# Designing a minibinder against a putative OmpA/MotB protein

The target is a putative OmpA/MotB protein from Betaproteobacteria.

Target sequence: MEPAPAPAPAPAPAPAPAPVPAPVPVSEKVTYSADAFFQFNKAVLQPAGKQSLDDLADKIKAVNLETVISTGYTDSFGSVAYNQKLSLRRAEAVKAYLVSKGIPADKIYIEGKGKTDFRVDPKSCKGTFKKQIECQAPNRRAVVEIVGSRTVTK

Starting binder sequence: GDGDYGDNYYLDIDDNVAIIYVNKKYYQKEFKTLRELRRFARKIAPKIMPRSIYRRFLRKVRRYARRNQ

Backbone model:
Amino acid sequence: MEPAPAPAPAPAPAPAPAPVPAPVPVSEKVTYSADAFFQFNKAVLQPAGKQSLDDLADKIKAVNLETVISTGYTDSFGSVAYNQKLSLRRAEAVKAYLVSKGIPADKIYIEGKGKTDFRVDPKSCKGTFKKQIECQAPNRRAVVEIVGSRTVTK
Amino acid sequence: GDGDYGDNYYLDIDDNVAIIYVNKKYYQKEFKTLRELRRFARKIAPKIMPRSIYRRFLRKVRRYARRNQ
Repeated sequence: MEPAPAPAPAPAPAPAPAPVPAPVPVSEKVTYSADAFFQFNKAVLQPAGKQSLDDLADKIKAVNLETVISTGYTDSFGSVAYNQKLSLRRAEAVKAYLVSKGIPADKIYIEGKGKTDFRVDPKSCKGTFKKQIECQAPNRRAVVEIVGSRTVTK
Repeated sequence: GDGDYGDNYYLDIDDNVAIIYVNKKYYQKEFKTLRELRRFARKIAPKIMPRSIYRRFLRKVRRYARRNQ
């Protein structure tokens, strides 16, 4: 009687699946922007501007704030030098208001750009002086730009 | 400040500057002291605006002086 051949070894078990990586938190950049408008030759915040800045301040408090930039602008009336100073005062008024709402002063940078970057071309504004002032209202502004981050899981 | 409008003029004095628009011309006078403002009001302003507008300008000078003394 011939001996039976030895059975082949059982195949090795398949390797265990690789562990699934845990989700990791990452920082996501966020930006916000708001405008505050001004009356002719004034740097006093109006109620609508204060409301826009209140809404912006709420958004700031929901993120890790990095930087706030307040940039003032003017319409076309007056000298370059005068409007440089007026635009800076508009940016300063915004900073002061945001500080009063609890935003750290050392994260708020201001600049004045005077009669540049017009949203309405002054040459398109016709009629009486009052009509020209009304036409250029969008140029009389401070633009507030916020840069921050928030943590999200991916 | 509180600007004084008409169809053909604008007057305001605030933050150490006088703004005058009259006869389709724009004038801007920066001043450091009330003495400079009053001198401008005496010597220059009557030459650039009609008498009725000049009286309005003088009321603004007096109002500004009261607020800033």

Every structure and every effect on binding described here is computed by a prediction model rather than measured.

## Variant 1

The binder's Y10, on strand 1, rests against target F40 and F129, and its D14 forms a salt bridge with target K42. For Y10->V + D14->S, the model expects binding to fall, and it cannot place the binder reliably. Losing a large ring or a negative charge could each be responsible. The starting design remains the current lead.

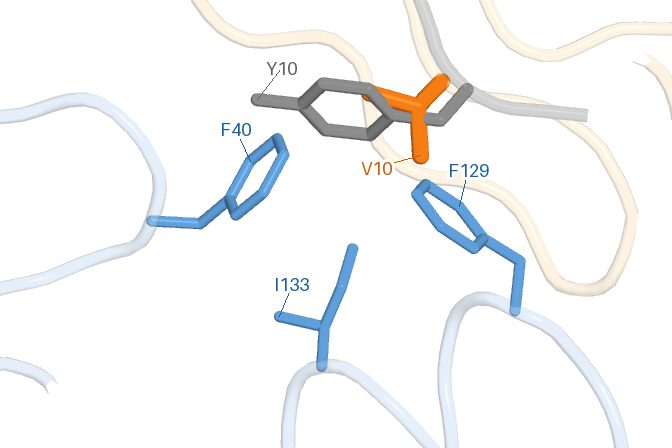
Y10->V near target F40, F129 and I133, with the old side chain gray, the new one orange and target residues blue. Throughout, dashed lines are the polar contacts of just the one model drawn; the text counts only contacts that most of the models share.

## Variant 2

The binder's loop residue D15 pairs with target R89, while its E30, on strand 3, touches target Y82 and pairs with K85. With D15->E + E30->F installed, the binder is predicted to be inferior, with no trustworthy bound position. Position 15 keeps its charge, so the lost acid at 30 is the likelier cause, though the edits are not separated.

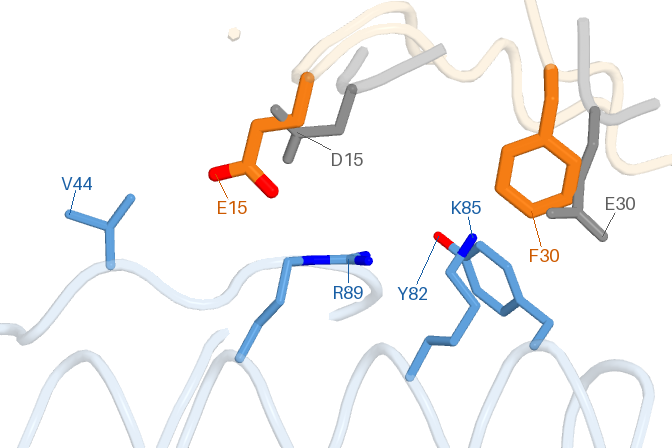
E30->F and D15->E near target Y82, K85 and R89.

## Variant 3

Two binder loop positions change: Y5->D + N8->D. Y5 lies against target K130, and N8 makes no lasting contact. The predicted outcome is an improvement, and this becomes the current lead.

D5 gives up the contact with K130, but D8 now sits against target T128 and hydrogen-bonds to the backbone of F129. Aspartate is a good acceptor for backbone NH groups, so this anchor plausibly helps, although either edit may contribute.

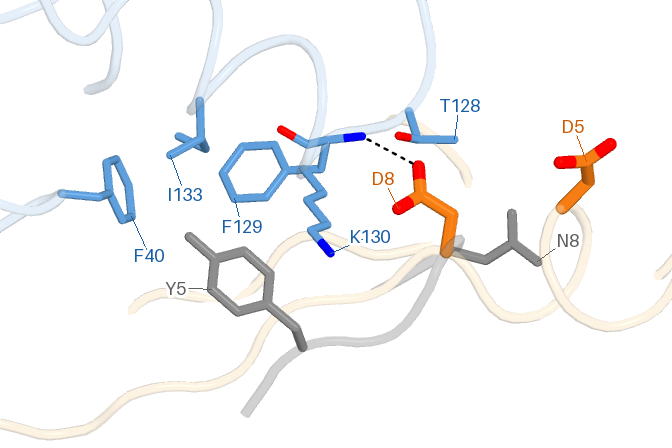
N8->D and Y5->D near target T128, F129 and K130.

## Variant 4

The binder's E30 meets Y82 and K85 on a target helix. With E30->I, the modelled hold on the target loosens, and the edit is dropped.

I30 still touches Y82, and binder Q28 gains a hydrogen bond to the backbone of target S79, but the salt bridge with K85 is gone. The charge pair appears to be worth more than what replaces it.

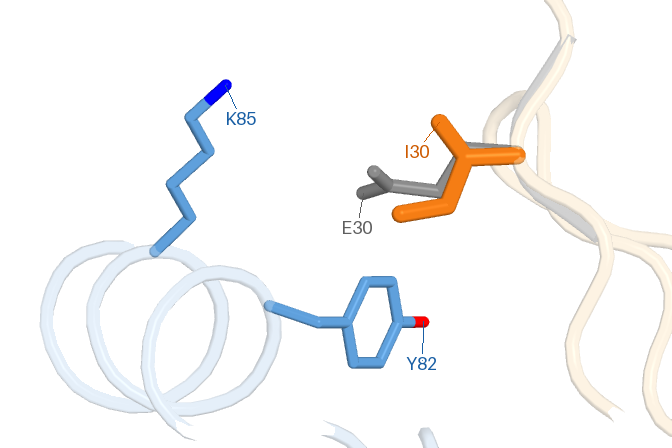
E30->I beside target Y82 and K85.

## Variant 5

The binder's V17, on strand 2, lies against target Y82. When V17->F is modelled, the complex is destabilized, so valine stays.

F17 still reaches Y82, yet binder I19 loses touch with target N41, and binder E30 no longer rests on Y82. The larger ring probably crowds the site and displaces its neighbours.

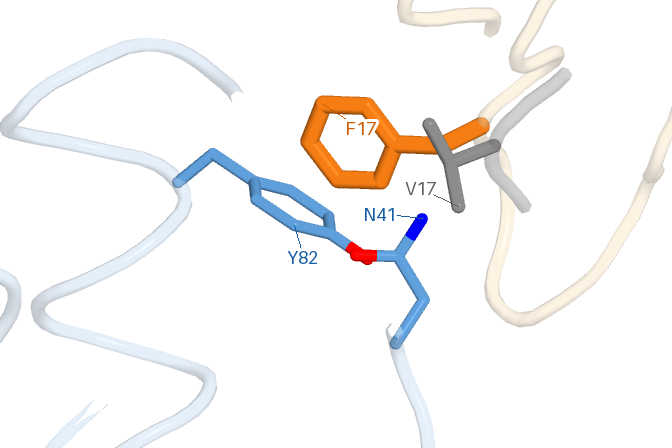
V17->F near target N41 and Y82.

## Variant 6

The binder's D8 touches target T128 and bonds to the F129 backbone. What D8->P does, basically, is reduce predicted binding, and the current lead stands.

P8 keeps neither interaction. Proline has no polar side chain or backbone NH, and it restricts the loop's shape. This single edit supports the idea that D8 is a useful anchor.

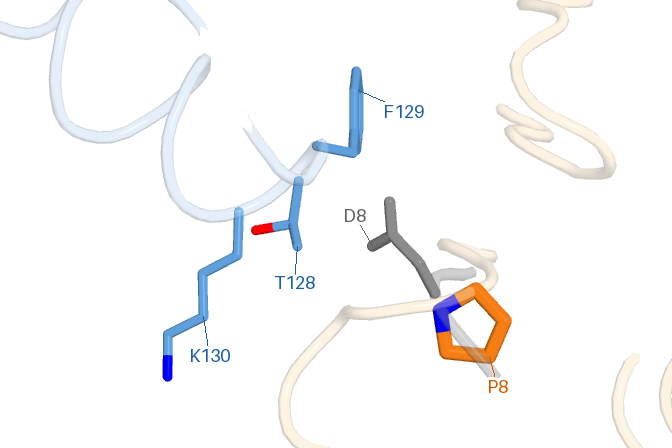
D8->P near target T128, F129 and K130.

## Variant 7

On binder strand 2, V17 touches target Y82, I19 touches F40 and N41, and Y21 touches F129. On strand 3, Y26 covers target F77, G78 and F129. For V17->L + I19->S + Y21->F + Y26->K, the model expects binding to fall sharply, and it finds no dependable docking arrangement.

Putting serine and lysine against a largely aromatic surface probably removes much of the nonpolar fit, but no single edit can be blamed.

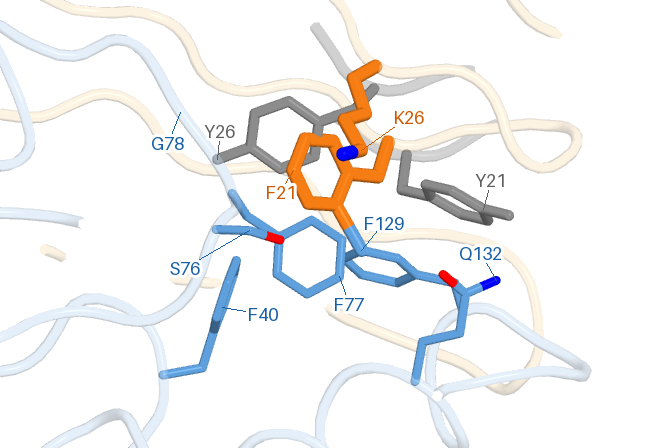
Y26->K and Y21->F near target F40, F77, G78 and F129.

## Variant 8

The binder's D12, on strand 1, pairs with target K42, while its I53, in helix 2, has no regular contact with the target. With D12->E + I53->L installed, the binder is predicted to be superior and becomes the current lead.

E12 keeps the salt bridge and adds a hydrogen bond to target N41, probably thanks to its extra reach. L53 stays off the interface, though an indirect contribution cannot be excluded.

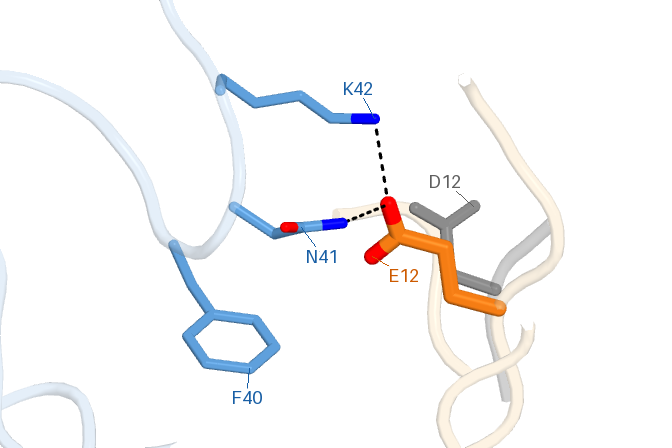
D12->E beside target F40, N41 and K42.

## Variant 9

The binder's Y21 rests on target F129, and its E30 engages target Y82 and K85. The change is Y21->M + E30->D. The predicted outcome is a steep decline, with the binder's placement left uncertain.

Methionine lacks a flat ring to lay against F129, and aspartate may be too short to reach K85. Either could explain the loss.

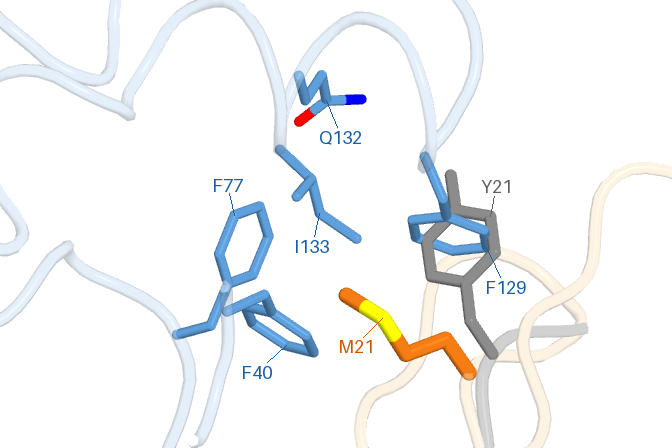
Y21->M near target F40, F77 and F129.

## Variant 10

The binder's Y10 touches target F40 and F129, and its Q28, on strand 3, touches target Y82. With Y10->F + Q28->Y, the predicted hold loosens greatly, and no convincing complex emerges.

Position 10 loses only a hydroxyl, whereas position 28 gains a bulky ring. Crowding near Y82 would echo variant 5, but the hydroxyl might matter too.

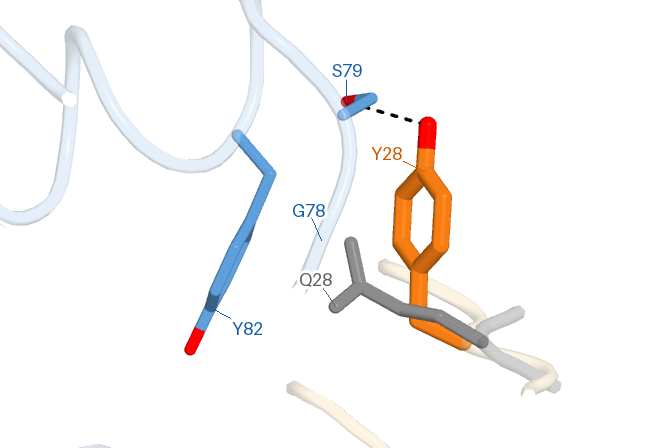
Q28->Y near target G78, S79 and Y82.

## Variant 11

In the current lead, D8 engages target T128 and F129, E12 engages target N41 and K42, and Y21 touches target F129. Binder D15 by now has no persistent partner. When D8->A + E12->I + D15->E + Y21->I is modelled, the complex is strongly destabilized and has no well-defined arrangement.

Polar anchors and an aromatic ring disappear together, which probably explains the result and says little about E15.

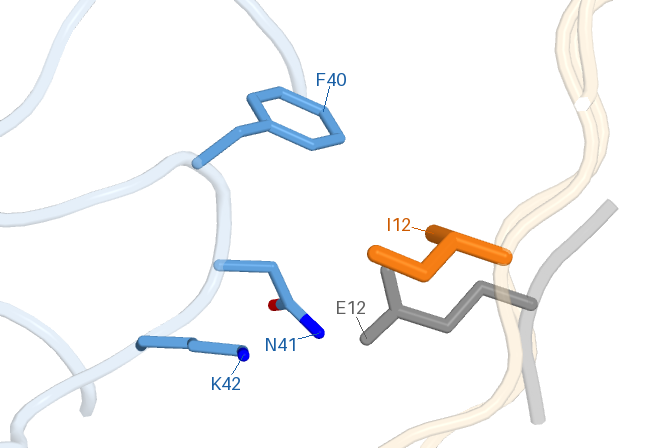
E12->I beside target F40, N41 and K42.

## Variant 12

The binder's G3, D7, D15 and N16 all lie in loops, none in stable contact with the target. What G3->P + D7->N + D15->E + N16->G does is boost predicted binding, and all four edits enter the current lead.

Only E15 gains a contact, a salt bridge with target R89. Glycine at 16 may ease the turn that presents it, and proline at 3 may stiffen the chain's start, but the credit cannot be divided.

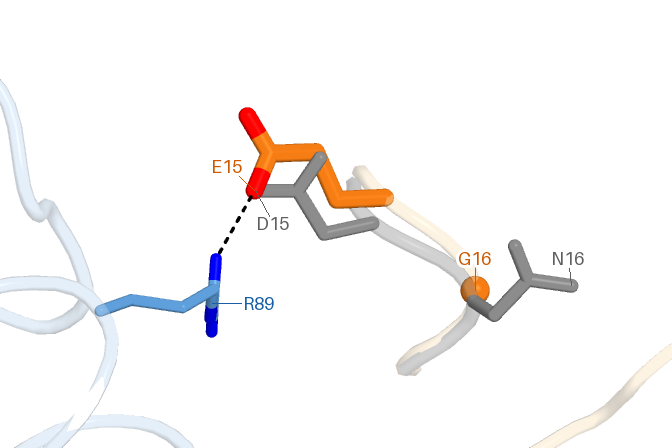
D15->E and N16->G near target R89.

## Variant 13

The binder's E12 bonds to target N41 and K42, its D14 also pairs with K42, and its E30 meets target Y82 and K85. Binder Y26 now spans target F40 as well as F77, G78 and F129. For E12->F + D14->N + Y26->F + E30->D, the model expects binding to fall a long way, and it cannot settle on a bound position.

Removing both acids facing K42 is a likely cause, although the shorter acid at 30 and the missing hydroxyl at 26 may add to it.

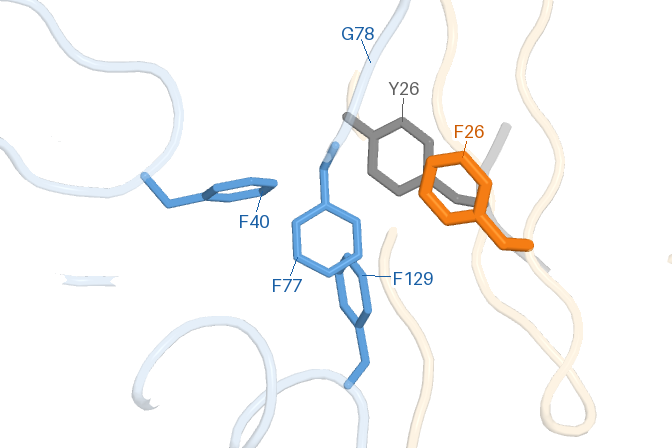
Y26->F near target F40, F77, G78 and F129.

## Variant 14

The binder's Y10 and Y21 both lean on target F129, and Y10 also meets F40. With Y10->M + Y21->V installed, the binder is predicted to be far inferior, and its position on the target is unresolved.

Both replacements are hydrophobic, so hydrophobicity alone seems insufficient. This patch probably needs the size or shape of a tyrosine in at least one of these positions.

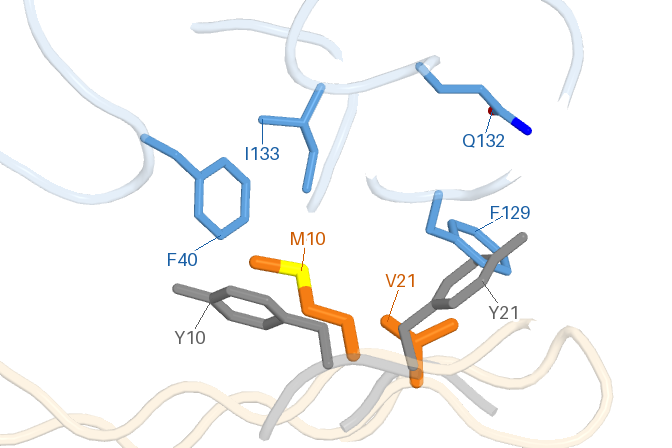
Y10->M and Y21->V near target F40, F129, Q132 and I133.

## Variant 15

The binder's I44 sits in helix 1, away from the target. The edit is I44->E. The predicted outcome is an improvement, and this becomes the current lead.

E44 does not touch the target either, so contacts do not explain the gain. Glutamate may suit the binder's own helix better, but that is conjecture.

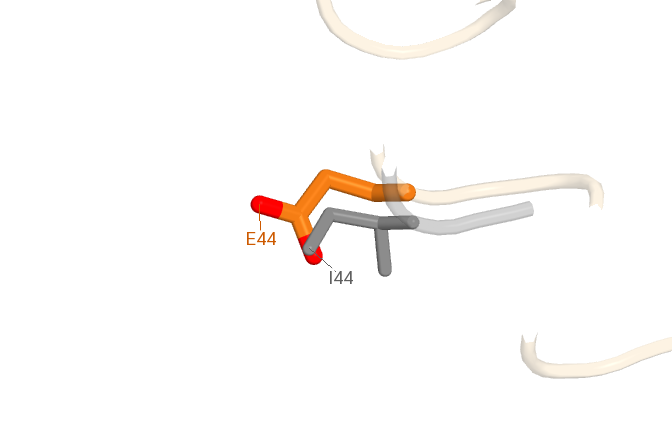
I44->E, with no target residue close enough to be drawn.

## Variant 16

The binder's D8 engages target T128 and F129, its E12 engages N41 and K42, its E15 pairs with R89, and its V17 touches Y82. With D8->S + E12->L + E15->A + V17->S, the modelled hold loosens drastically, leaving no credible binding mode.

Three acids and a small nonpolar side chain go at once, probably weakening several parts of the interface together.

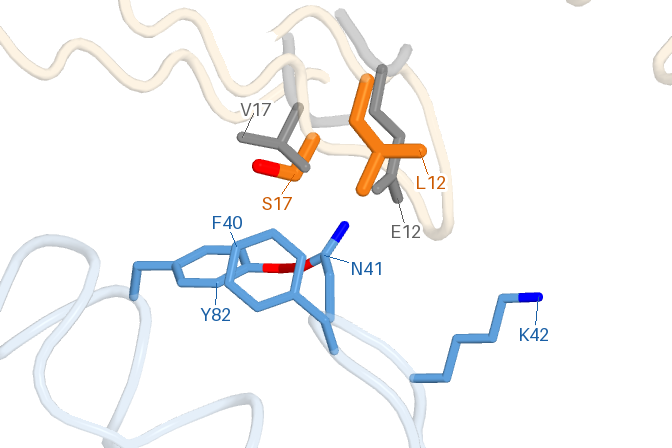
E12->L and V17->S near target F40, N41, K42 and Y82.

## Variant 17

The binder's D5 has no settled contact, while its E12 bonds to target N41 and K42. When D5->Y + E12->S is modelled, the complex is greatly destabilized, and the current lead stands.

The restored Y5 only grazes target K130, and S12 holds neither N41 nor K42. Binder D8, though unedited, also loses its grip on target T128 and F129. The short, uncharged serine probably costs an anchor, and tyrosine may disturb the loop carrying D8.

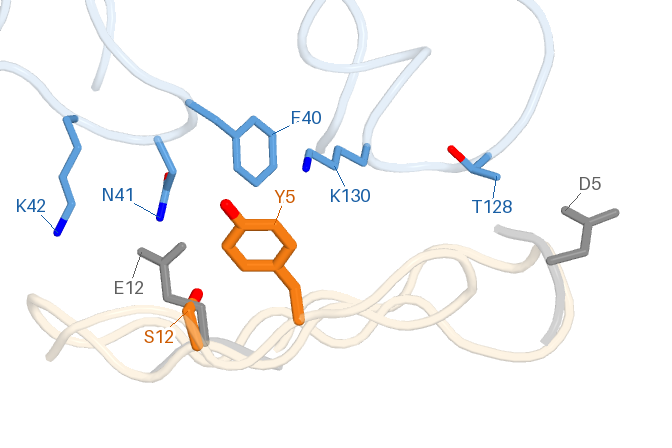
E12->S and D5->Y near target N41, K42, T128 and K130.

## Variant 18

The binder's E15 pairs with target R89. What E15->D does, basically, is leave predicted binding about as it was, and the current lead keeps glutamate.

D15 forms the same salt bridge, so either acid appears to serve. This suggests that the gain in variant 12 owes more to its other loop edits than to a longer side chain at 15.

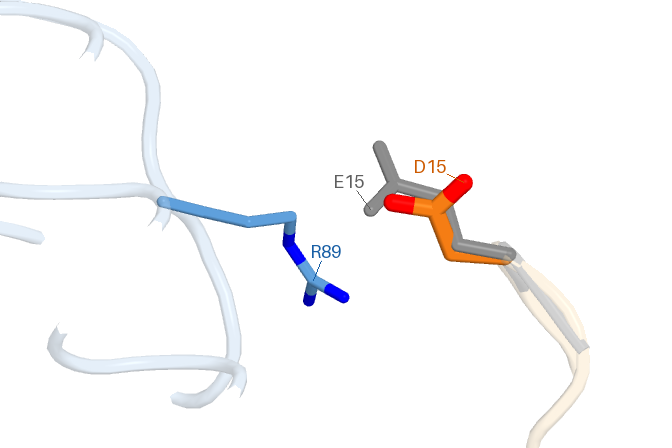
E15->D beside target R89.

## The final design

The best design overall is variant 15, which carries G3->P + Y5->D + D7->N + N8->D + D12->E + D15->E + N16->G + I44->E + I53->L. Its predicted binding is far better than that of the starting design, and its interface is modelled with confidence.

Final binder sequence: GDPDDGNDYYLEIDEGVAIIYVNKKYYQKEFKTLRELRRFARKEAPKIMPRSLYRRFLRKVRRYARRNQ

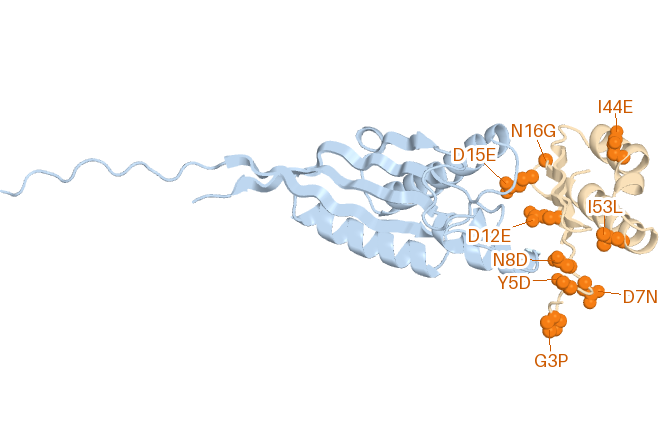
The whole final complex, with the target pale blue, the binder pale orange and side chains that differ from the start as orange spheres.

## What this target wants from a binder

The predictions favor an aromatic core on the binder's strands. Tyrosines at 10, 21 and 26 cover target F129, F40, F77 and G78, with I19 against target F40 and N41. Every variant altering these tyrosines fares worse, though each includes more than one edit. Against target Y82, the favored arrangement is a compact V17 alongside Q28 and E30.

Around this core, the predictions favor acids. Binder D8 anchors at target T128 and the F129 backbone, E12 reaches target N41 and K42, and D14 also pairs with K42. Either glutamate or aspartate at 15 meets target R89, and E30 pairs with target K85.

The predictions disfavor bulky rings near target Y82, proline at binder position 8, neutral replacements for the interface acids, and nonaromatic replacements for the core tyrosines. They also reward some changes away from the interface, as glutamate at binder position 44 shows.